Engineer: The target is a DUF1579 domain-containing protein from Halieaceae: MRLLILCLLALPWAAHPQQEAFDCAASTPHRAFDFWLGKWTVHDVNGTLQGHNEVRAIEKGCAVREQWRSVRGGTGQSLNVYQPATGQWRQLWVDAGASIIDIHGAMMDGSMKLEGEIYYLQRKATRPLRGQWTPLPDGRVRQFFQEQDESGEWQTWFEGFYTRTGN

The starting design is a 79-residue minibinder: MIRLTDSDREIVEAAEEFLDAHPGASAEELAAHLEGMFGKRIFEVIARLFPPPGKAKPIEDPADRERVQAIRERLAAHQ

Here is the predicted structure of the unmutated complex.
């Protein structure tokens, strides 16, 4: 009687195909907001300093984080992401105690154009909000946001001009 | 011409309440209070309704104009 001992350990749970993570840094659509990256001073239409904004690529280029500080100590942050399945950017903004913004859109006609809603925390109210960021020829960025009023007309919510800090 | 939204009128109301409770408050004290309540939007409201001298634009609604002018006068009286 012959005893055949077969050591078959060949069922590898490592047979699963190796996939690489998506390379957001090399993705052209993920770079559409790169003009906004940096450290900035922000002035209003009257030329008055309003605050400082730090905008960074995070998660190896898959997202953009904004950190805002006003000249009076107010703060807010946003997370900005591009979704390839929809071709849309999304911003979620939260400030210290006043509002949440949730807007979506894309780069169009030389501006990043997003639209959606603003939530006011104290008032428990929601209004339509739209905004755009426009890189200017002189290297500044214009941020222009509008809120829709009760009559359906669009009113300026925020307008600021970003200048890179003179580092 | 400037037309106030309902949101603008809430800010104006909050400004009136603060100045009533704090007679002699400075423009900076008022702005800090409003920023704590309304966040980043307050900078647009200040730029539009309380600009530097000589840059004020007319306010379309007479009732809104009266309210905003009264605030401007209260702030000017205390410098």
């Amino acid at each position: 009687m012959r005893l055949l001992i077969l050591c078959l350990l060949a069922l590898p749970w490592a047979a699963h195909p190796q996939q690489e993570a998506f390379d957001c840094a090399a993705s052209t659509p993920h770079r559409a907001f790169d003009f906004w990256l940096g450290k900035w001073t922000v002035h209003d239409v009257n030329g008055t300093l309003q605050g400082h904004n730090e905008v960074r690529a995070i998660e190896k280029g898959c997202a953009v984080r904004e950190q805002w500080r006003s000249v009076r100590g107010g703060t807010g942050q946003s997370l900005n992401v591009y979704q390839p399945a929809t071709g849309q950017w999304r911003q979620l903004w939260v400030d210290a105690g006043a509002s949440i913004i949730d807007i979506h859109g894309a780069m169009m006609d030389g501006s990043m154009k997003l639209e959606g809603e603003i939530y006011y925390l104290q008032r428990k109210a929601t209004r339509p909000l739209r905004g755009q960021w426009t890189p200017l020829p002189d290297g500044r960025v214009r941020q222009f946001f509008q809120e829709q009023d009760e009559s359906g007309e669009w009113q300026t919510w925020f307008e600021g001009f970003y200048t890179r800090t003179g580092n | 011409m400037i037309r106030l939204t309902d949101s603008d009128r809430e800010i104006v109301e909050a400004a009136e309440e603060f100045l009533d409770a704090h007679p002699g408050a400075s423009a900076e004290e008022l702005a800090a209070h409003l920023e704590g309540m309304f966040g980043k939007r307050i900078f647009e409201v200040i730029a539009r309704l309380f600009p530097p001298p000589g840059k004020a634009k007319p306010i379309e609604d007479p009732a809104d104009r009266e309210r905003v002018q009264a605030i401007r006068e209260r702030l000017a009286a205390h410098q």

What is the site like?

Analyst: It is a surface of strands and loops, with aromatic target residues such as Trp68, Trp93, Trp157 and Phe158 alongside charged ones such as Arg123 and Glu150. All structures and binding changes here are computed, not measured.

Engineer: Claim: tyrosine in place of Asp6, in the binder's first helix, improves on the start. Agree or disagree?

Analyst: Disagree; predicted binding is far worse. Asp6 rests against target Glu150 despite their like charges. The variant has no reliable placement, so contacts cannot say why.

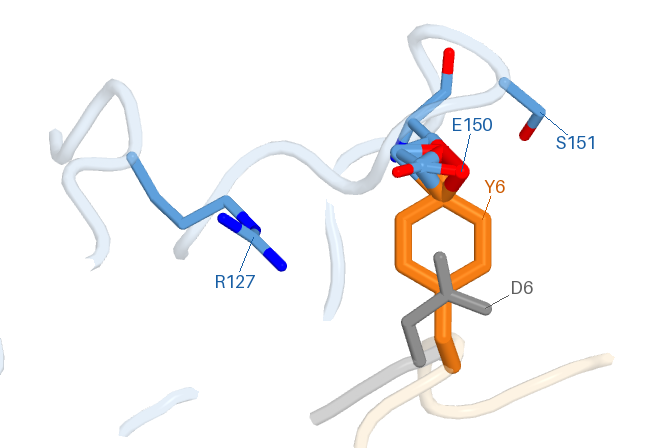
Tyrosine in place of Asp6 near target Arg127, Glu150 and Ser151, with the old side chain gray, the new orange and target residues blue. Dashes in these pictures mark polar contacts in a single prediction; the text follows the consensus of the predictions, so the two can differ.

Engineer: Does tyrosine in place of both Phe38, in helix two, and Phe43, in helix three, leave binding unchanged?

Analyst: Yes, about unchanged in the prediction. Tyr38 only grazes the target. Tyr43 keeps target Gln50 and Ser70, reaches Arg72 and Phe158, and hydrogen-bonds to Trp68. Binder Glu44 loses contacts, perhaps offsetting that. The start remains the working design.

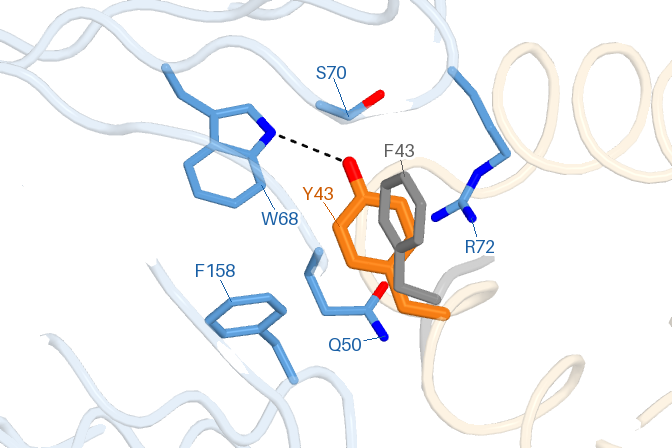
Tyrosine in place of Phe43, with target Gln50, Trp68, Ser70, Arg72 and Phe158.

Engineer: Isoleucine in place of Arg3, in the opening loop: good idea or bad?

Analyst: Neither; modelled binding holds steady, and Arg3 stays. It merely brushes target Ser151, Glu153 and Gln155, while isoleucine makes no lasting contact.

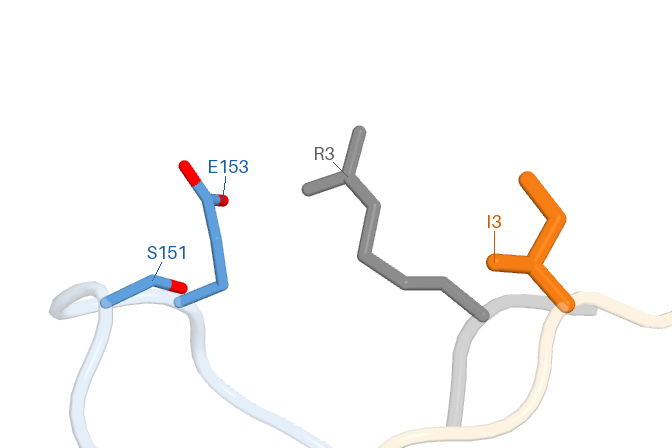
Isoleucine in place of Arg3, with target Ser151 and Glu153.

Engineer: Claim: glutamate in place of Arg41, in helix three, with leucine in place of loop residue Pro52, binds better.

Analyst: Disagree; it is predicted to bind far worse. Arg41 lies against target Trp157, while Pro52 skims target Asn46. Reversing the charge beside an electron-rich ring may hurt, but the variant's position is uncertain and either substitution could be responsible.

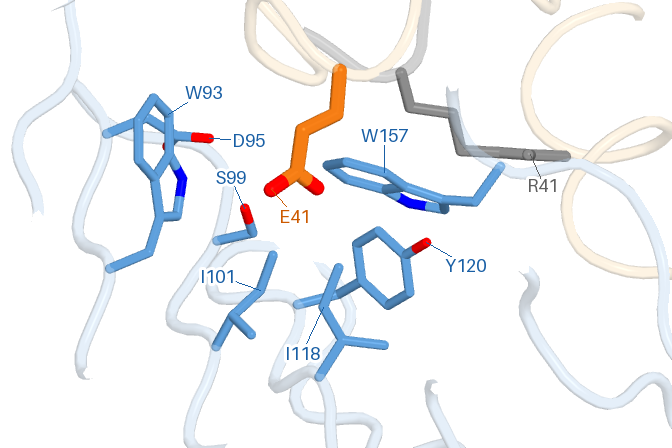
Glutamate in place of Arg41, overlaid on the earlier pose, with target Asp95, Tyr120 and Trp157.

Engineer: Does isoleucine in place of Pro51, in that same loop, leave binding unchanged?

Analyst: No, computed binding falls, with no dependable pose. Pro51 hardly meets target Asn46, so its value may lie in stiffening the loop.

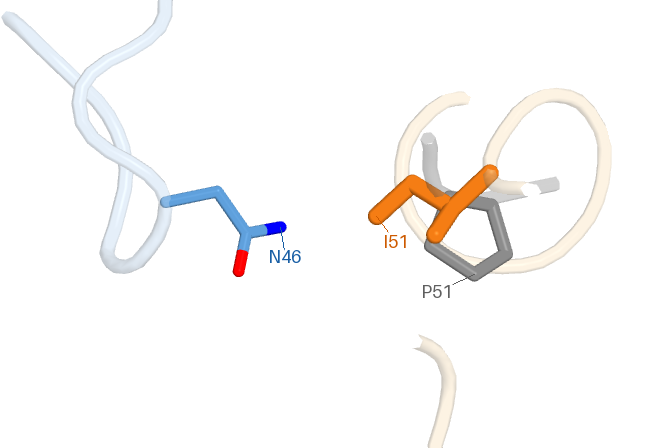
Isoleucine in place of Pro51, with target Asn46.

Engineer: Aspartate in place of Ser7, in helix one, and glutamate in place of Asp64, in helix four: good or bad?

Analyst: Bad; predicted binding drops, and placement is uncertain. Ser7 lightly touches target Tyr120 and Glu147, while Asp64 has no steady partner. An acid near Glu147 might be repelled, though the pair cannot be separated.

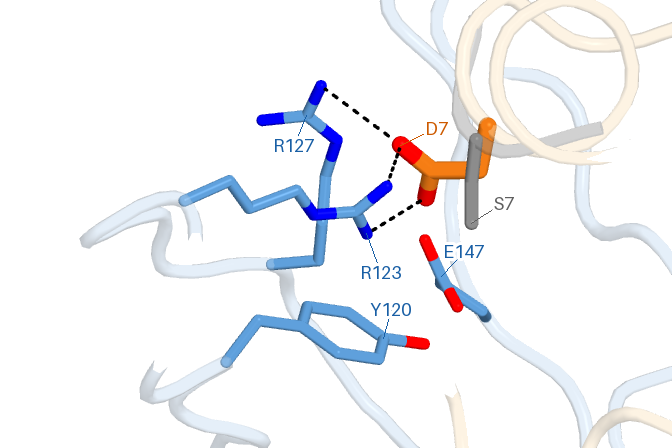
Aspartate in place of Ser7, with target Tyr120, Arg123, Arg127 and Glu147.

Engineer: Claim: tyrosine in place of Glu35, in helix two, beats the working design.

Analyst: Disagree; modelled binding is much weaker, without a trustworthy pose. Glu35 hydrogen-bonds to target Ser70, and a bulky ring probably cannot reproduce that geometry.

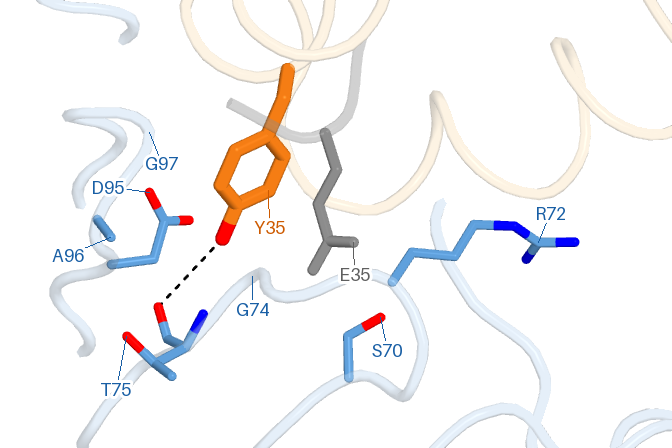
Tyrosine in place of Glu35, with target Ser70, Arg72 and Asp95.

Engineer: Does arginine in place of Asp6, together with tyrosine in place of Glu35, leave binding unchanged?

Analyst: No, predicted binding falls steeply, again with no settled pose. Arginine could in principle complement target Glu150, but Tyr35 is already very costly alone, so this says little about position 6.

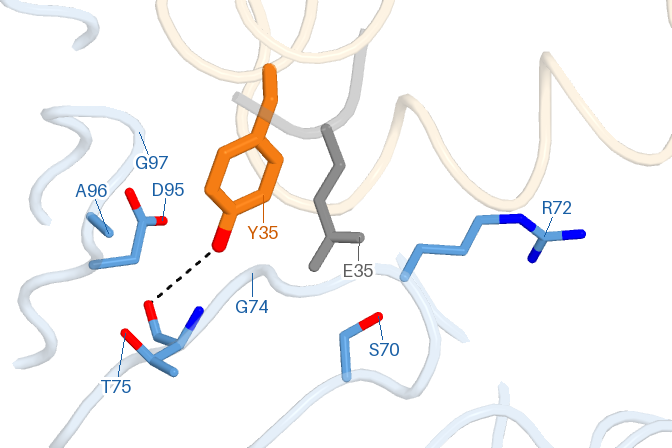
Tyrosine in place of Glu35 in the double variant, with target Ser70, Arg72 and Asp95.

Engineer: Glycine in place of Ser7 and phenylalanine in place of Lys40, in helix three: good or bad?

Analyst: Bad; expected binding drops, and the fit is unresolved. Lys40 lies along target Trp68, Trp93 and Phe158 and forms a salt bridge with Glu66. Phenylalanine cannot make that bridge, and glycine may loosen helix one; either could matter.

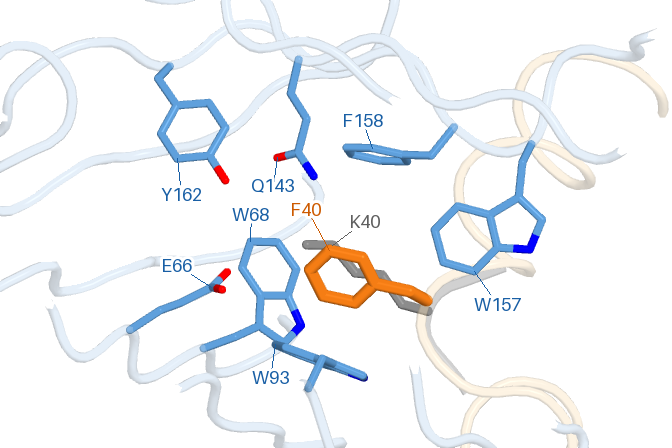
Phenylalanine in place of Lys40, with target Glu66, Trp68, Trp93 and Phe158.

Engineer: Claim: serine in place of Glu35, with aspartate in place of Glu44 in helix three, binds better.

Analyst: Disagree; the prediction is far worse, with no credible placement. Both side chains shorten, so they may fall short of their target partners: Ser70 for position 35, and Thr156, Trp157 and Phe158 for position 44.

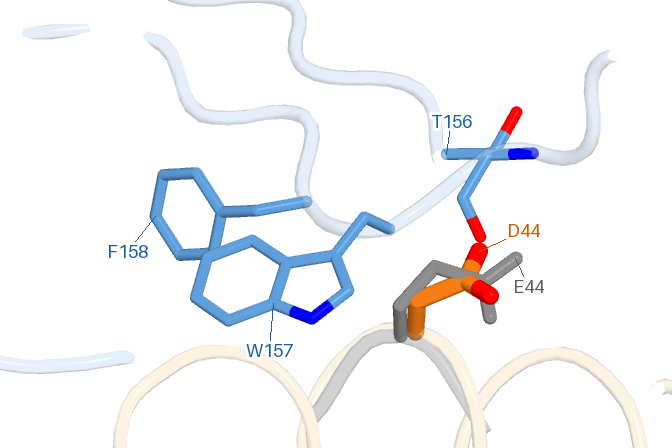
Aspartate in place of Glu44, with target Thr156, Trp157 and Phe158.

Engineer: Do aspartate in place of Ser7 and glutamine in place of Glu35 leave binding unchanged?

Analyst: No, computed binding falls sharply, and the pose is unreliable. Glutamine could still hydrogen-bond to target Ser70, so Glu35's charge may matter. However, Asp7 also appears in an earlier weaker variant.

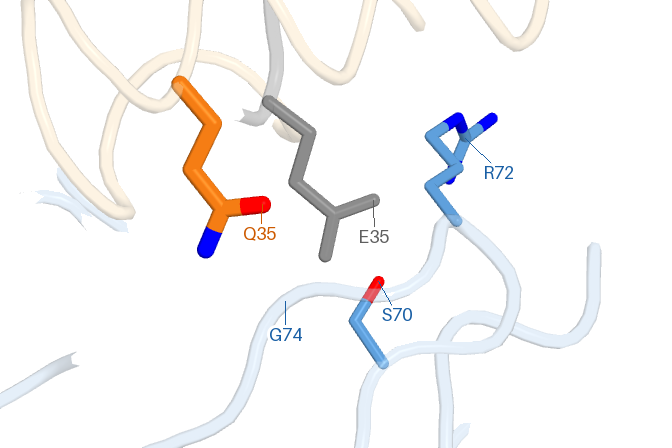
Glutamine in place of Glu35, with target Ser70, Arg72 and Gly74.

Engineer: Leucine in place of Glu44: good or bad?

Analyst: Bad; predicted binding drops. Leucine keeps target Thr156 and Trp157 but loses Phe158. The Ile3 variant loses that same contact at no apparent cost, so it is an incomplete explanation.

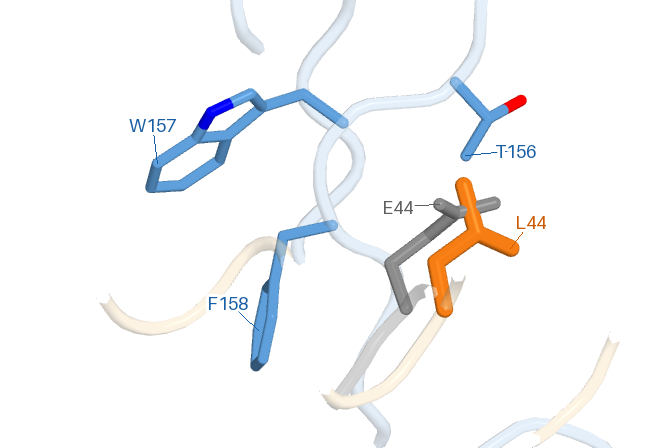
Leucine in place of Glu44, with target Thr156, Trp157 and Phe158.

Engineer: Claim: arginine in place of Glu10, in helix one, with histidine in place of Arg41, binds better.

Analyst: Agree, it is predicted to bind better and becomes the working design. His41 still rests on target Trp157 and adds a hydrogen bond to its backbone, while binder Phe43 gains target Phe158. Arg10 trades a salt bridge with target Arg123 for a like-charge encounter. Histidine seems the likelier contributor, but is not tested alone.

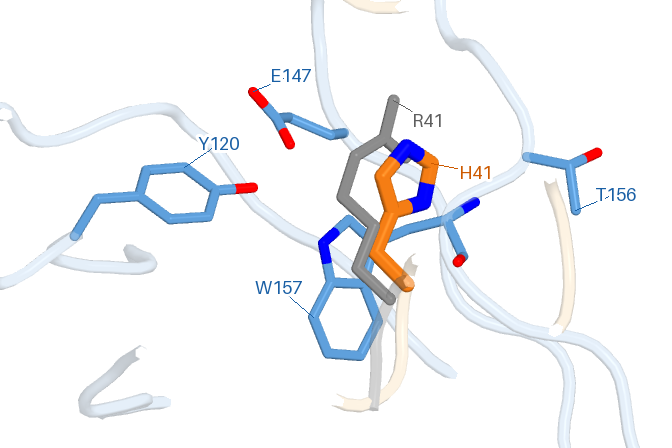
Histidine in place of Arg41, with target Tyr120, Glu147, Thr156 and Trp157.

Engineer: Do tyrosine in place of loop residue Gly39 and methionine in place of Phe43 leave binding unchanged?

Analyst: No, modelled binding falls a long way, with no convincing pose. Gly39 skirts target Asp95 and Ala98, where a ring may not fit. Methionine also removes the flat face that Phe43 sets against target Gln50, Ser70, Arg72 and Phe158.

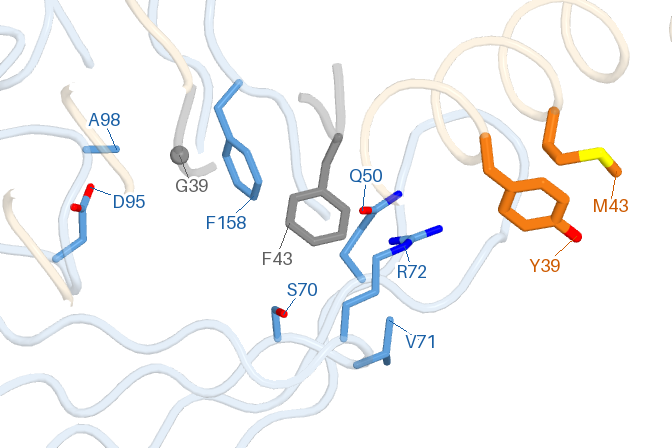
Methionine in place of Phe43 and tyrosine in place of Gly39, overlaid on the earlier pose, with target Gln50, Ser70, Asp95 and Ala98.

Engineer: Isoleucine in place of Lys40 and leucine in place of Phe43: good or bad?

Analyst: Bad; predicted binding drops greatly, despite new hydrogen bonds from binder Ser7. Ile40 retains lysine's aromatic neighbors but lacks its charge. Leu43 keeps target Gln50 and gains Trp68, yet loses Ser70, Arg72 and Phe158. Either substitution could account for the drop.

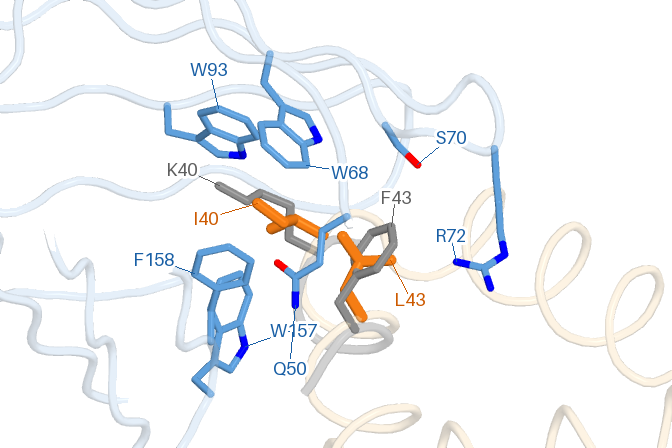
Isoleucine in place of Lys40 and leucine in place of Phe43, with target Gln50, Trp68, Trp93 and Phe158.

Engineer: Claim: leucine in place of Phe38 beats the working design.

Analyst: Agree, computed binding improves, and Leu38 is carried forward. Like phenylalanine, it just brushes target Ala98, and now Trp157 too. A few contacts vanish elsewhere, so the contacts do not explain this gain.

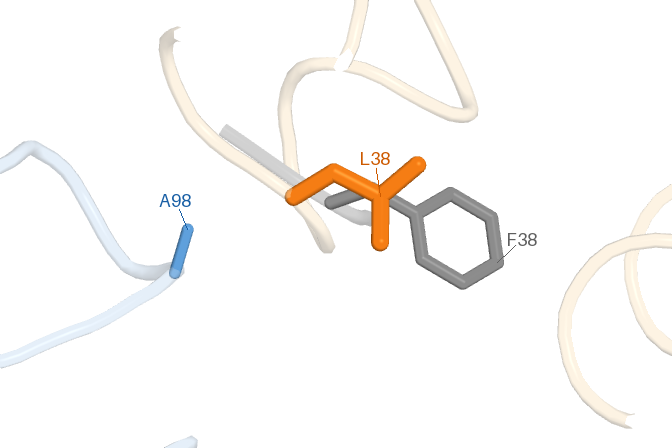
Leucine in place of Phe38, with target Ala98.

Engineer: Do threonine in place of Ser7 and glutamate in place of Arg10 leave binding unchanged?

Analyst: No, predicted binding rises, and both join the working design. Thr7 hydrogen-bonds to target Arg123, which serine only grazes, and Glu10 restores the salt bridge to it. Both plausibly suit that positive hydrogen-bond donor, though their shares are unknown.

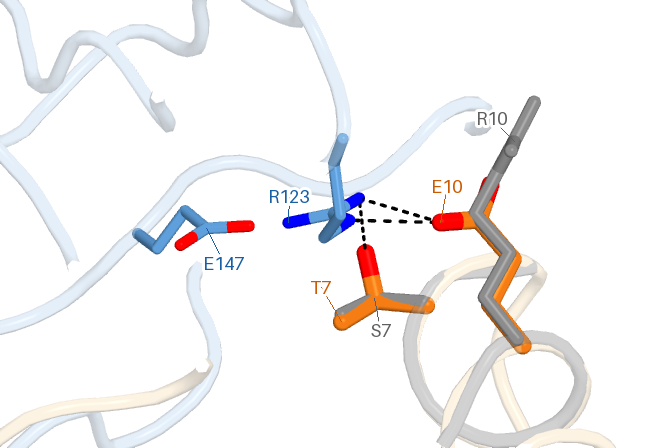
Threonine in place of Ser7 and glutamate in place of Arg10, with target Arg123 and Glu147.

Engineer: Tryptophan in place of Glu10 and isoleucine in place of Lys40: good or bad?

Analyst: Bad; expected binding is far lower. Trp10 lies against target Tyr120 and Arg123 but gives up the salt bridge, while Ile40 loses target Trp93. New contacts from binder Asp6 and Thr7 apparently do not compensate.

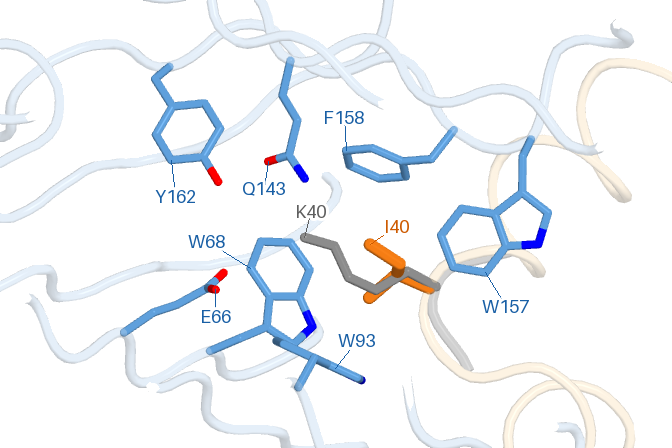
Isoleucine in place of Lys40, with target Glu66, Trp68, Trp93 and Phe158.

Engineer: Which design is best overall?

Analyst: The one carrying Thr7, Leu38 and His41, with the original Glu10 restored. It is predicted to bind far better than the start, with a confidently modelled interface: MIRLTDTDREIVEAAEEFLDAHPGASAEELAAHLEGMLGKHIFEVIARLFPPPGKAKPIEDPADRERVQAIRERLAAHQ

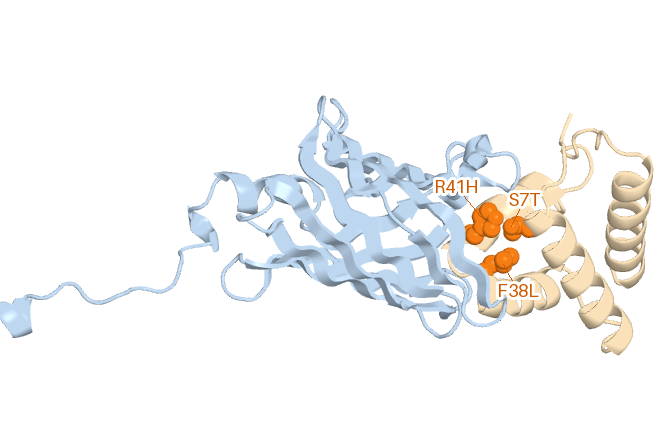
The whole final complex, with the target pale blue, the binder pale orange and side chains that differ from the start as orange spheres.

Engineer: What does this target want from a binder?

Analyst: The predictions favor lysine at binder position 40, lying along target Trp68, Trp93, Trp157 and Phe158, and an aromatic ring at 43. They favor histidine at 41, bonding to the backbone of target Trp157, and threonine at 7 with glutamate at 10, both engaging target Arg123. The evidence for these comes from paired substitutions.

Single substitutions support Asp6 beside target Glu150, Glu35 bonding to target Ser70, Glu44 against target Thr156, leucine at 38 and proline at 51. The predictions argue against tyrosine at 6 or 35 and leucine at 44, and more tentatively against aspartate at 7 or a hydrophobic replacement at 40. Even on this aromatic surface, trading the binder's charged interface side chains for hydrophobic ones tends to weaken predicted binding.